Nanobody replacements against the UPF0235 protein Ppha_2415

The surface in question on the target, UPF0235 protein Ppha_2415 from Pelodictyon phaeoclathratiforme, is formed by a short stretch of strand, parts of two helices and the neighboring loops. It mixes nonpolar side chains with charged ones.

The target sequence is: MIELREKNGSAVFVVKAQPRSSKSRVCGLYNGGLKVNLKAAPVDDAANRECCELFSKLFRIPPSRVHILSGQSSRTKTVMVEGISSKAAALVLEPFG

The binder, a nanobody, starts as: QVQLQESGGGLVQPGGSLRLSCAASGFTSDDYIMGWFRQAPGKEREFVAASYELAAAPNYADSVKGRFTISTDNAKNTVYLQMNSLNSGDTAVYYCAAGGGVGRSWRSEEGYDYWGQGTQVTVSS

In silico complex, binder last:
Amino acid sequence: MIELREKNGSAVFVVKAQPRSSKSRVCGLYNGGLKVNLKAAPVDDAANRECCELFSKLFRIPPSRVHILSGQSSRTKTVMVEGISSKAAALVLEPFG
Amino acid sequence: QVQLQESGGGLVQPGGSLRLSCAASGFTSDDYIMGWFRQAPGKEREFVAASYELAAAPNYADSVKGRFTISTDNAKNTVYLQMNSLNSGDTAVYYCAAGGGVGRSWRSEEGYDYWGQGTQVTVSS
């Protein structure tokens, strides 16, 4: 089960990035967070933009409303989806877990 | 306007195989969650399978897992359901559906905004 926190009405969750994939895709649960495939290396700005674009499409919100709160240079990133409650986010993420 | 058209249904013997197609028009299928549901006579419509471009793996109902495979051909804007090892419990009208609203379950009808007309699959000896 994904571990979701809520900060001012916005869901927060952990993402584990897997680099050098052919496509940006959500793979499933990993240690209470989400495992994602990214094309770029997880330690640079391209990976962070790619991660934000992935969740932007998944939650149907602009990329500017997806925030990397920590782990910008790490395979393990903390992501916030602005304006999406933890309950709503759980429903969107249900099929992956 | 958005349209979904199923095809490929028919009569098949137990243990047989059938491939359903769902042609989508009026939208790009990779922007949506694409699902298959089925309804047997006298029963509620039930979830079968769903896929989404942003997900590494599709989702299946337990009753079809390992026997059915959902796939997509984005160039043809078409979703397929390969059905193997069919048995009498698979007899139903099969519906293609498209959806993707935030906060909606992929496994329930409420998660889908557009529906096809259905195609009949009958498994009988």
């Amino acid at each position: 089960m994904i571990e979701l926190r809520e900060k001012n009405g916005s869901a927060v969750f952990v993402v584990k990035a897997q680099p050098r994939s052919s496509k940006s895709r959500v793979c499933g649960l990993y240690n209470g967070g989400l495992k994602v495939n990214l094309k770029a290396a997880p330690v640079d700005d391209a990976a962070n933009r790619e991660c934000c674009e992935l969740f932007s499409k998944l939650f149907r919100i602009p990329p500017s409303r997806v925030h990397i709160l920590s782990g910008q240079s790490s395979r393990t990133k903390t992501v916030m989806v602005e304006g999406i409650s933890s309950k709503a986010a759980a429903l969107v993420l249900e099929p992956f877990g | 306007q958005v349209q979904l058209q199923e095809s490929g249904g028919g009569l098949v013997q137990p243990g047989g195989s059938l491939r359903l197609s769902c042609a989508a028009s009026g939208f790009t299928s990779d922007d949506y969650i694409m699902g298959w549901f089925r309804q047997a006579p006298g029963k509620e419509r039930e979830f079968v399978a769903a896929s989404y471009e942003l997900a590494a793996a599709p989702n299946y109902a337990d009753s079809v897992k390992g026997r059915f495979t959902i796939s997509t051909d984005n160039a043809k804007n078409t979703v397929y359901l390969q059905m193997n090892s069919l048995n009498s419990g698979d007899t139903a009208v099969y519906y293609c559906a498209a959806g993707g609203g935030v906060g909606r379950s992929w496994r329930s009808e409420e998660g889908y905004d557009y529906w096809g007309q259905g195609t009949q699959v009958t498994v009988s000896s």

All structures and outcomes here come from computed predictions of the interface, and no affinity is measured. Residues are numbered sequentially along each chain, without an antibody numbering scheme. Each round makes its replacements in the parent, the best design so far. The first parent is the starting design, which cannot be placed reliably on the target.

What happens on changing the binder's glycine 100 to arginine, in CDR3? With the parent unplaced, the glycine has no assignable contacts. Predicted binding is essentially unchanged, and the parent stays. The variant has no dependable position either, so a long, positive side chain here seems insufficient to settle the binder.

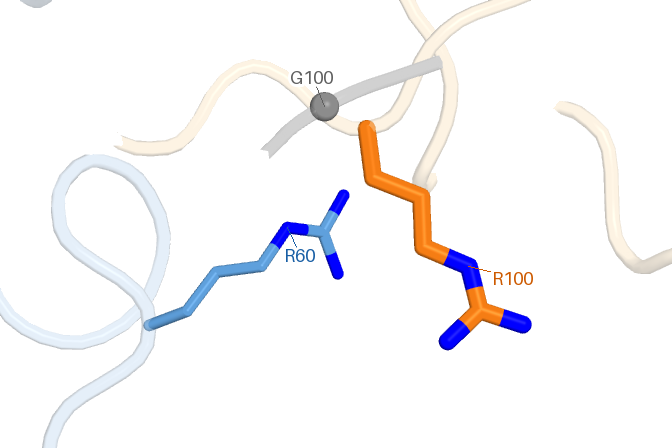
Glycine 100 to arginine, with the old side chain in gray, the new one in orange and target Arg60 in blue. Throughout, dashed lines are the polar contacts of just the one model drawn; the text follows the consensus of the predictions, so the two can differ.

Does changing tyrosine 32 to phenylalanine, in CDR1, make a difference? The two designs are about level by the score, and the tyrosine is kept. Removing the ring's hydroxyl leaves the binder's placement as uncertain as before.

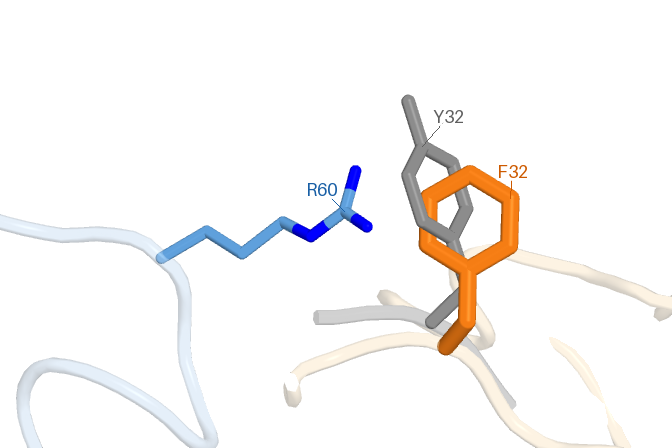
Tyrosine 32 to phenylalanine, shown with target Arg60.

What comes of changing serine 105 to valine, in CDR3, where the serine has no established partner? Predicted binding stays about the same, so the parent remains. The branched, nonpolar valine finds no consistent contact with the target.

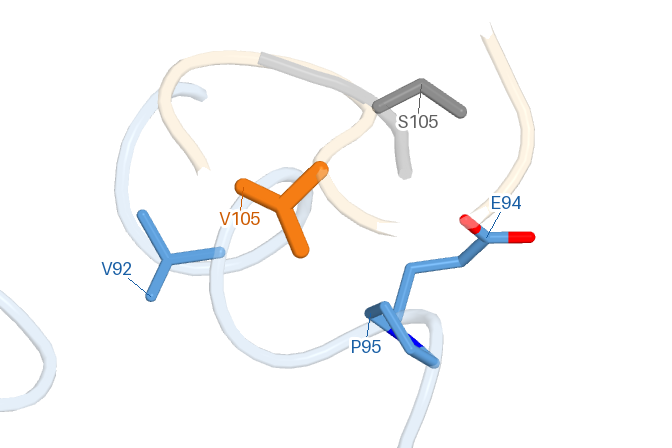
Serine 105 to valine, with target Val92, Glu94 and Pro95.

How does the design respond to changing glutamate 53 to aspartate, in CDR2? The replacement is predicted to leave binding much as it is, and it is not adopted. It keeps the negative charge on a shorter side chain, and neither version settles on the target.

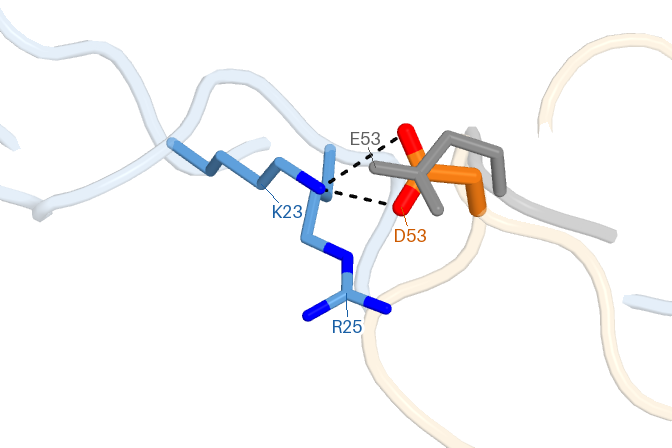
Glutamate 53 to aspartate, with target Lys23 and Arg25.

What follows from changing glycine 103 to glutamate, in CDR3? Predicted binding is reduced, and the glycine stays. A negative charge may be unwelcome here, but neither design is placed well enough for contacts to explain the result.

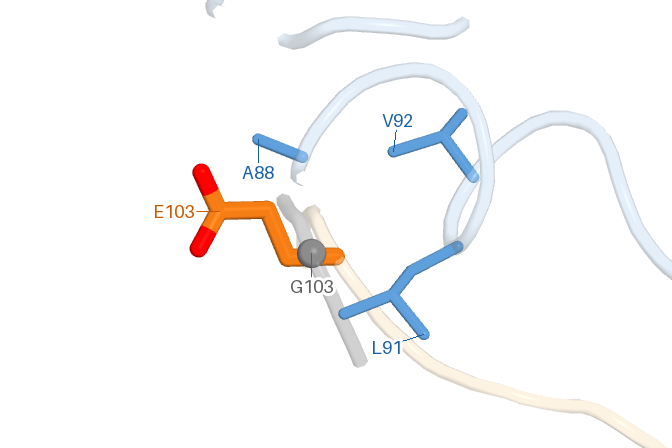
Glycine 103 to glutamate, with target Ala88, Leu91 and Val92.

And what of changing glycine 103 to alanine? This round leaves predicted binding about unchanged, with the same parent. The added methyl group appears to be tolerated, but it brings no defined binding position.

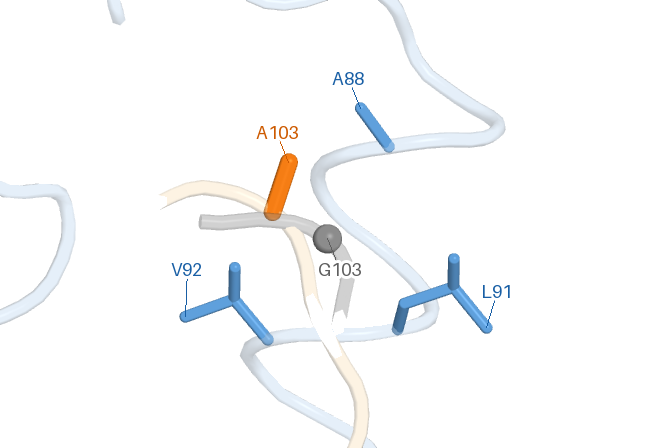
Glycine 103 to alanine, with target Ala88, Leu91 and Val92.

What is the effect of changing the binder's leucine 54 to aspartate, in CDR2? It is predicted to weaken binding and is dropped. Both complexes are too uncertain to supply contacts, though exchanging a nonpolar side chain for a charged one may remove surface that could be buried.

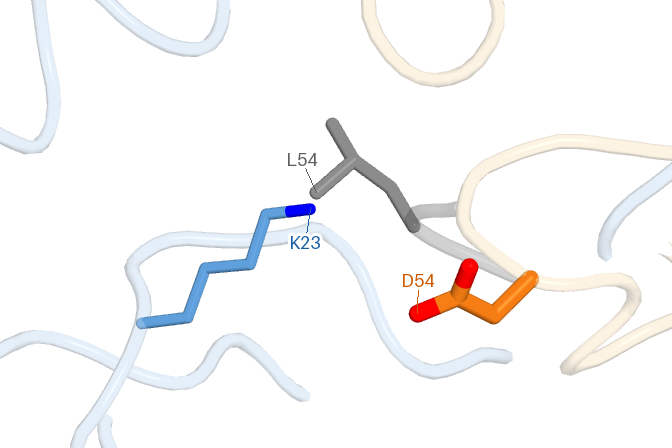
Leucine 54 to aspartate, with target Lys23 and the old binder laid onto the new pose.

How does changing alanine 55 to aspartate, one position along CDR2, turn out? The variant is inferior by the score and is set aside. It remains unplaced, so the idea that this part of the loop disfavors a carboxylate is only an inference.

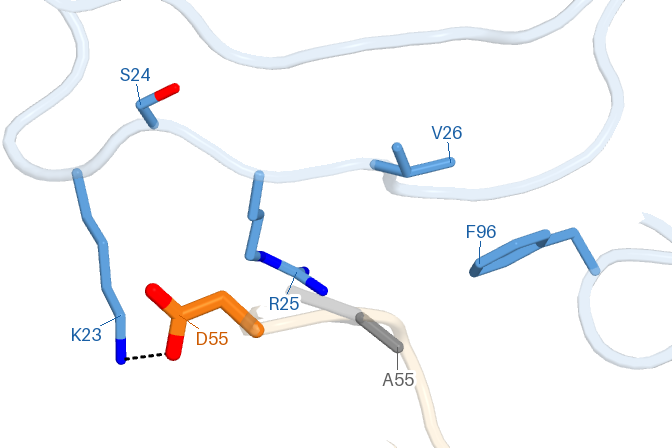
Alanine 55 to aspartate, with target Lys23, Ser24, Arg25, Val26 and Phe96.

What about alanine 55 to phenylalanine, given that the alanine has no contacts that can be trusted? Predicted binding is greatly improved, and this variant becomes the parent. The binder now takes a defined position, with Phe55 nestled against target Val26, Leu58, Pro95 and Phe96. A large aromatic ring probably anchors the loop by covering this nonpolar patch, which alanine is too small to fill and aspartate too polar to suit.

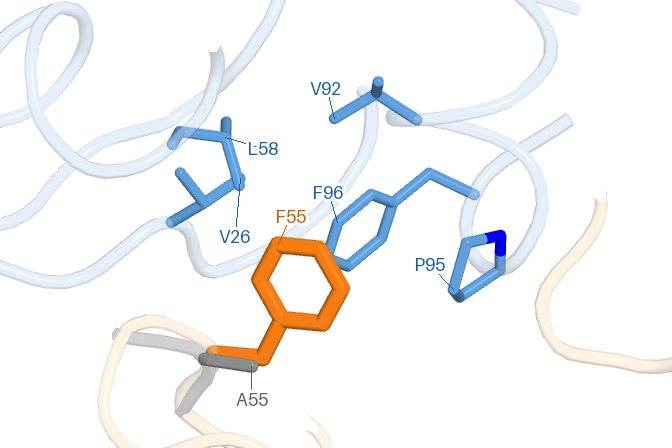
Alanine 55 to phenylalanine, with target Val26, Leu58, Val92, Pro95 and Phe96.

In this parent, binder Ser105 forms a hydrogen bond with target Glu94. What happens on changing serine 105 to proline? Predicted binding is reduced, and the serine is retained. Proline rests against target Leu91 but gives up the hydrogen bond. Elsewhere, binder Phe55 loses target Val26 and Leu58, and binder Val102 loses target Ile84. The rigid proline may reshape CDR3 enough to disturb the seating of CDR2 as well.

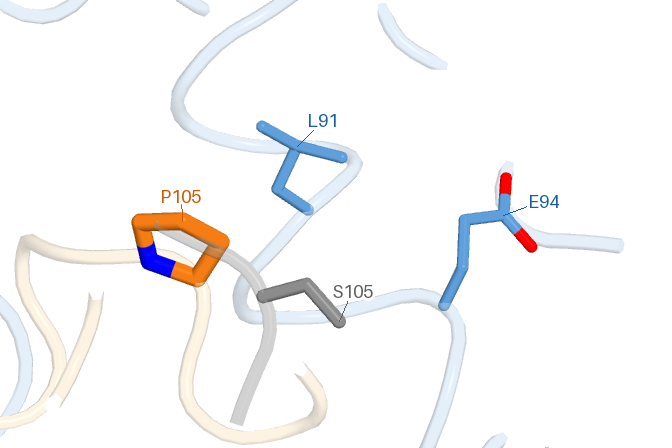
Serine 105 to proline, with target Leu91 and Glu94.

Binder Leu54 makes a backbone-to-backbone hydrogen bond with target Val26 and lies against the target's own Leu54, Lys57 and Leu58, while binder Arg107 leans on target Glu94. What results from changing leucine 54 to asparagine and arginine 107 to leucine together? The pair is predicted to weaken binding sharply and is discarded. The binder no longer has a reliable position. Losing the nonpolar packing at position 54 is a plausible cause, but this round cannot separate the two replacements.

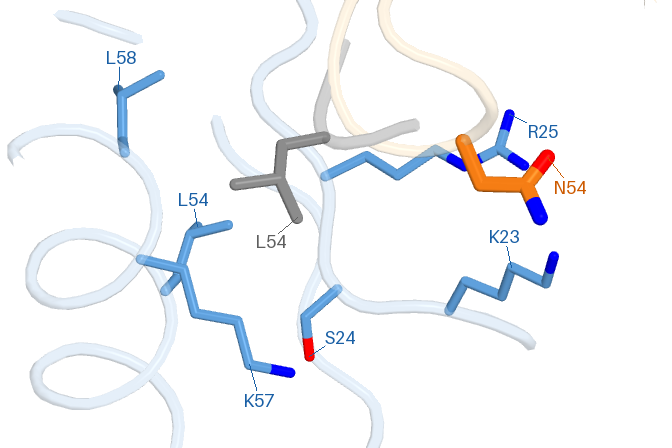
Leucine 54 to asparagine, with the variant laid onto the earlier pose beside target Arg25, Leu54, Lys57 and Leu58.

Starting from those same leucine contacts, what does changing leucine 54 to arginine do alone? The variant is far inferior by the score, so the leucine stays. Again the binder cannot be placed. Arginine would bring a positive charge up against two target leucines and Lys57, which suggests that this site prefers an uncharged, hydrophobic side chain. The aspartate and asparagine results fit that reading.

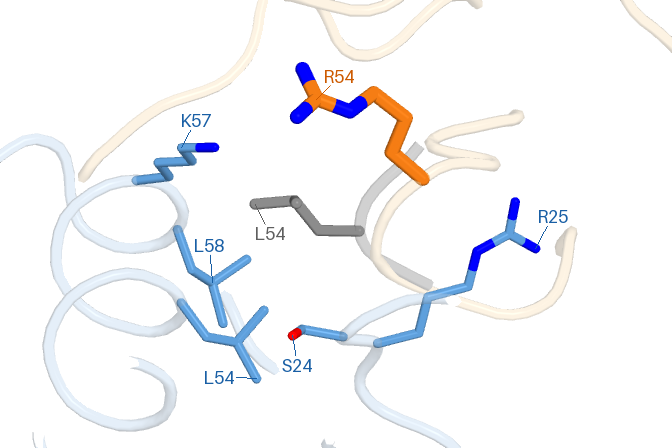
Leucine 54 to arginine, with the variant laid onto the earlier pose beside target Arg25, Leu54, Lys57 and Leu58.

Binder Gly103 only grazes target Ala88, Leu91 and Val92. How does changing glycine 103 to tyrosine fare? It is predicted to strengthen binding, and Tyr103 joins Phe55 in the parent. The ring lies against target Phe59, Ile84, Ala88 and Val92, and the side chain hydrogen bonds to the backbone of that Phe59. Tyrosine seems to suit a nonpolar hollow with a polar backbone group within reach, offering a combination that alanine and glutamate lack.

Other contacts shift too. Binder Asp31 meets target Arg60, binder Tyr52 hydrogen bonds to that arginine, and binder Asn59 hydrogen bonds to the backbone of target Pro95. Binder Val102 gives up target Phe59 and Ile84, and the Leu54 residues of the two chains part.

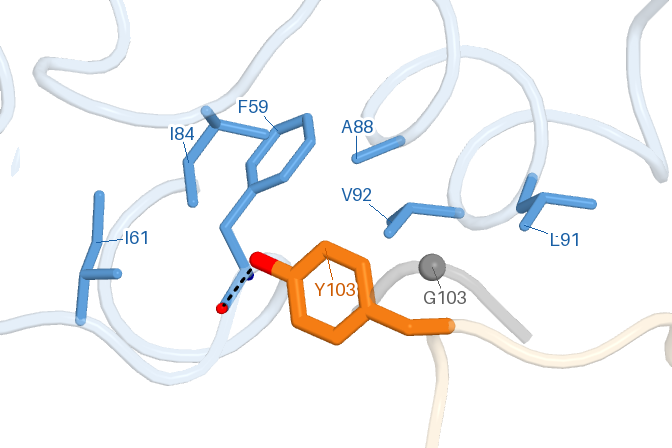
Glycine 103 to tyrosine, with target Phe59, Ile61, Ile84, Ala88, Leu91 and Val92.

With binder Phe55 on its nonpolar patch and binder Ser105 bonded to target Glu94, what comes of changing phenylalanine 55 to glutamine and serine 105 to aspartate? Predicted binding is greatly reduced, and the parent stands. The variant has no trustworthy placement. Glutamine is probably a poor substitute for the ring, and aspartate may repel Glu94, but their shares of the loss are unknown.

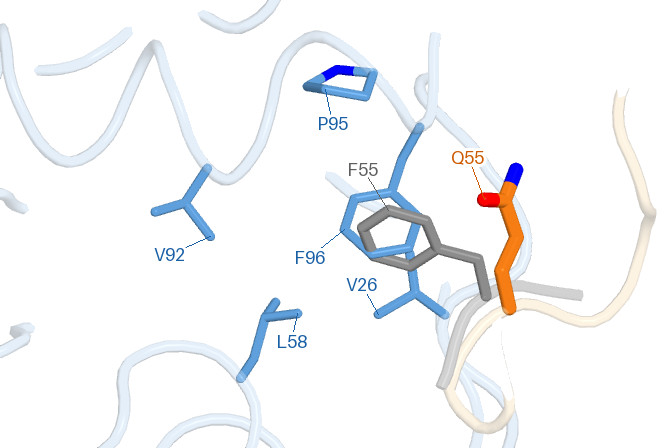
Phenylalanine 55 to glutamine, with target Val26, Leu58, Val92, Pro95 and Phe96.

The backbone of binder Gly100 hydrogen bonds to target Arg60. What does changing glycine 100 to leucine do? The result is inferior by the score and is not carried forward. The backbone bond survives, but binder Asp31 loses its contact with Arg60. The added bulk may disturb the arrangement around the arginine, although the contacts offer only a thin explanation.

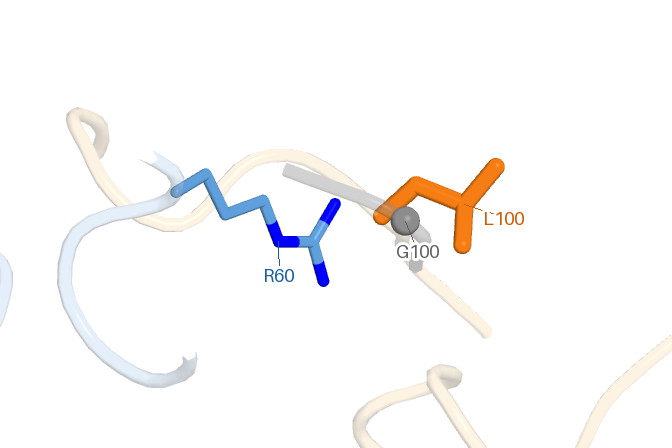
Glycine 100 to leucine, with target Arg60.

Binder Glu53 brushes target Lys23 and Arg25, while binder Phe55 covers target Val26, Leu58, Pro95 and Phe96. What follows from changing glutamate 53 to tyrosine and phenylalanine 55 to valine? Together they are predicted to weaken binding greatly, and neither is kept. Both new residues hydrogen bond through their backbones to target Arg25, but valine retains only Phe96 from the patch. The two Leu54 residues meet again, while binder Asp31 and Asn59 lose their packing against target Arg60 and Pro95, respectively. Valine is probably too small for the site, though the tyrosine may also contribute to the loss.

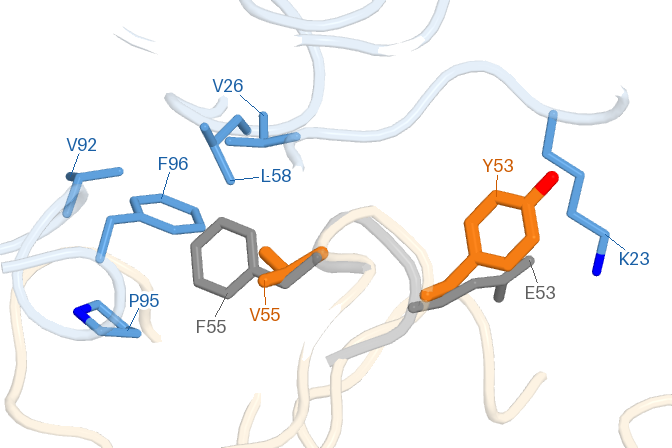
Phenylalanine 55 to valine and glutamate 53 to tyrosine, with target Lys23, Val26, Leu58, Pro95 and Phe96.

How does the parent take a change of serine 105 to asparagine, at the hydrogen bond to target Glu94? Predicted binding is much reduced, so the serine remains. Asparagine loses that bond and only skims target Leu91 and Pro95. Binder Trp106 gains contact with target Phe96, and binder Arg107 with target Pro95, but binder Asp31, Tyr52 and Phe55 lose target Arg60, Leu58 and Val26, respectively. Polarity alone is apparently not enough, and serine's small size may let it bond without shifting the interface. The neutral valine result comes from an unplaced parent, which has no defined bond to lose.

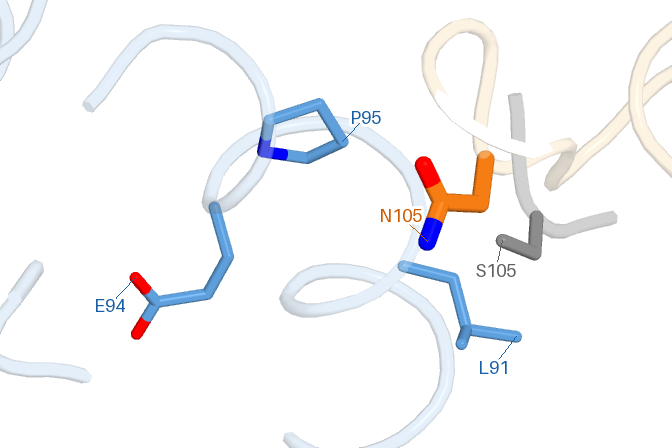
Serine 105 to asparagine, with target Leu91, Glu94 and Pro95.

Binder Phe55 spans the nonpolar patch, and binder Arg107 rests on target Glu94. What happens on changing phenylalanine 55 to leucine and arginine 107 to threonine? The design is far inferior by the score, and the parent is retained. Leucine keeps target Pro95 and Phe96 but misses Val26 and Leu58, threonine hardly reaches Glu94, and binder Asn59 no longer packs against Pro95. Even a hydrophobic substitute may need the reach of the ring, although the loss of arginine could matter too.

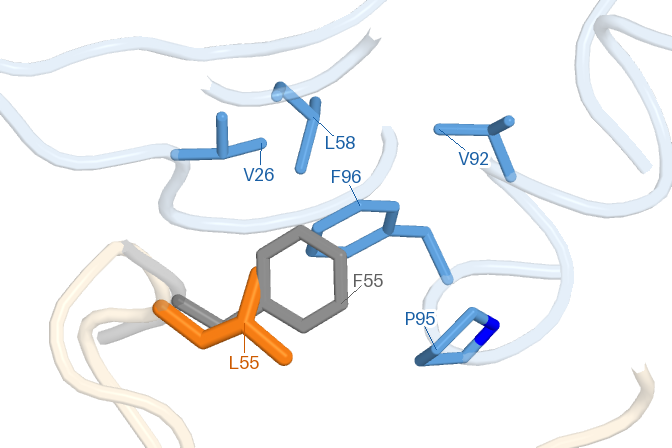
Phenylalanine 55 to leucine, with target Val26, Leu58, Val92, Pro95 and Phe96.

Binder Gly100 has its backbone bond to target Arg60, whereas Gly111, also in CDR3, has no lasting contact with the target. What results from changing glycine 100 to leucine and glycine 111 to alanine? Predicted binding is improved, and both replacements enter the parent. Leu100 makes only glancing contact with Arg60, and Ala111 has no regular target partner. Binder Glu53 now packs against target Lys23 and forms a salt bridge with target Arg25, and the two Leu54 residues regain contact. Binder Asp31, Tyr52 and Phe55 lose target Arg60, Leu58 and Phe96, respectively.

Since Leu100 alone is unfavorable in the same parent, Ala111 makes the difference in its presence, though the alanine is never tried by itself. The local contacts do not explain why. Replacing both flexible glycines may alter the shape of CDR3 and so the way the binder sits.

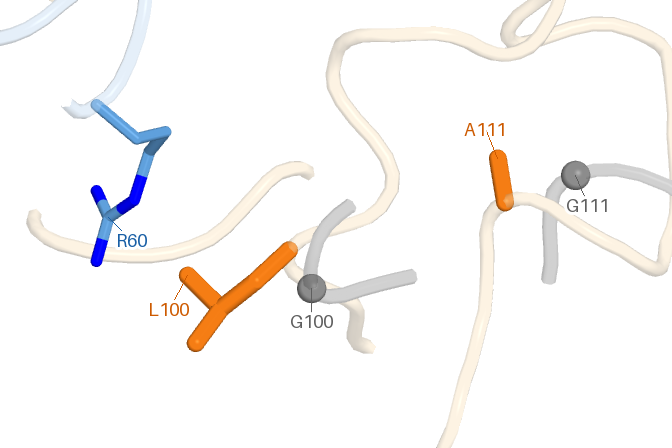
Glycine 100 to leucine and glycine 111 to alanine, with target Arg60.

The best design overall carries Phe55, Leu100, Tyr103 and Ala111. It is far superior to the starting design by the score, and its interface is predicted with confidence.

Its sequence is: QVQLQESGGGLVQPGGSLRLSCAASGFTSDDYIMGWFRQAPGKEREFVAASYELFAAPNYADSVKGRFTISTDNAKNTVYLQMNSLNSGDTAVYYCAAGLGVYRSWRSEEAYDYWGQGTQVTVSS

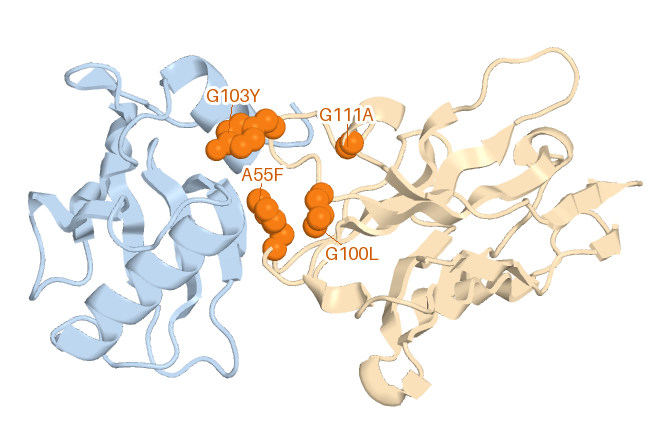
The whole final complex, with the target in pale blue, the binder in pale orange and the side chains that differ from the start as orange spheres.

Against this target, the predictions favor aromatic side chains from both CDR2 and CDR3. Phenylalanine at binder position 55 covers target Val26, Leu58 and Pro95. Tyrosine at 103 fits among target Phe59, Ile84, Ala88 and Val92 while bonding to the target's backbone. Leucine at 54 adds nonpolar packing against the helix bearing target Lys57 and Leu58.

Around these, the modelled interface uses backbone hydrogen bonds from binder Leu54 and Ala56 to target Val26, and from binder Trp106 to target Pro95. Binder Trp106 and Asn59 also lie against target Phe96. The acidic binder Glu53 pairs with target Lys23 and Arg25, and the small, polar binder Ser105 ends up bonded to the backbone of target Pro95.

The predictions disfavor charged side chains at binder position 54, acidic ones at 55 and 103, and proline or asparagine at 105. Smaller substitutes for Phe55 also fare poorly, though each comes with a second replacement. Leucine at 100 is favored only in the company of alanine at 111.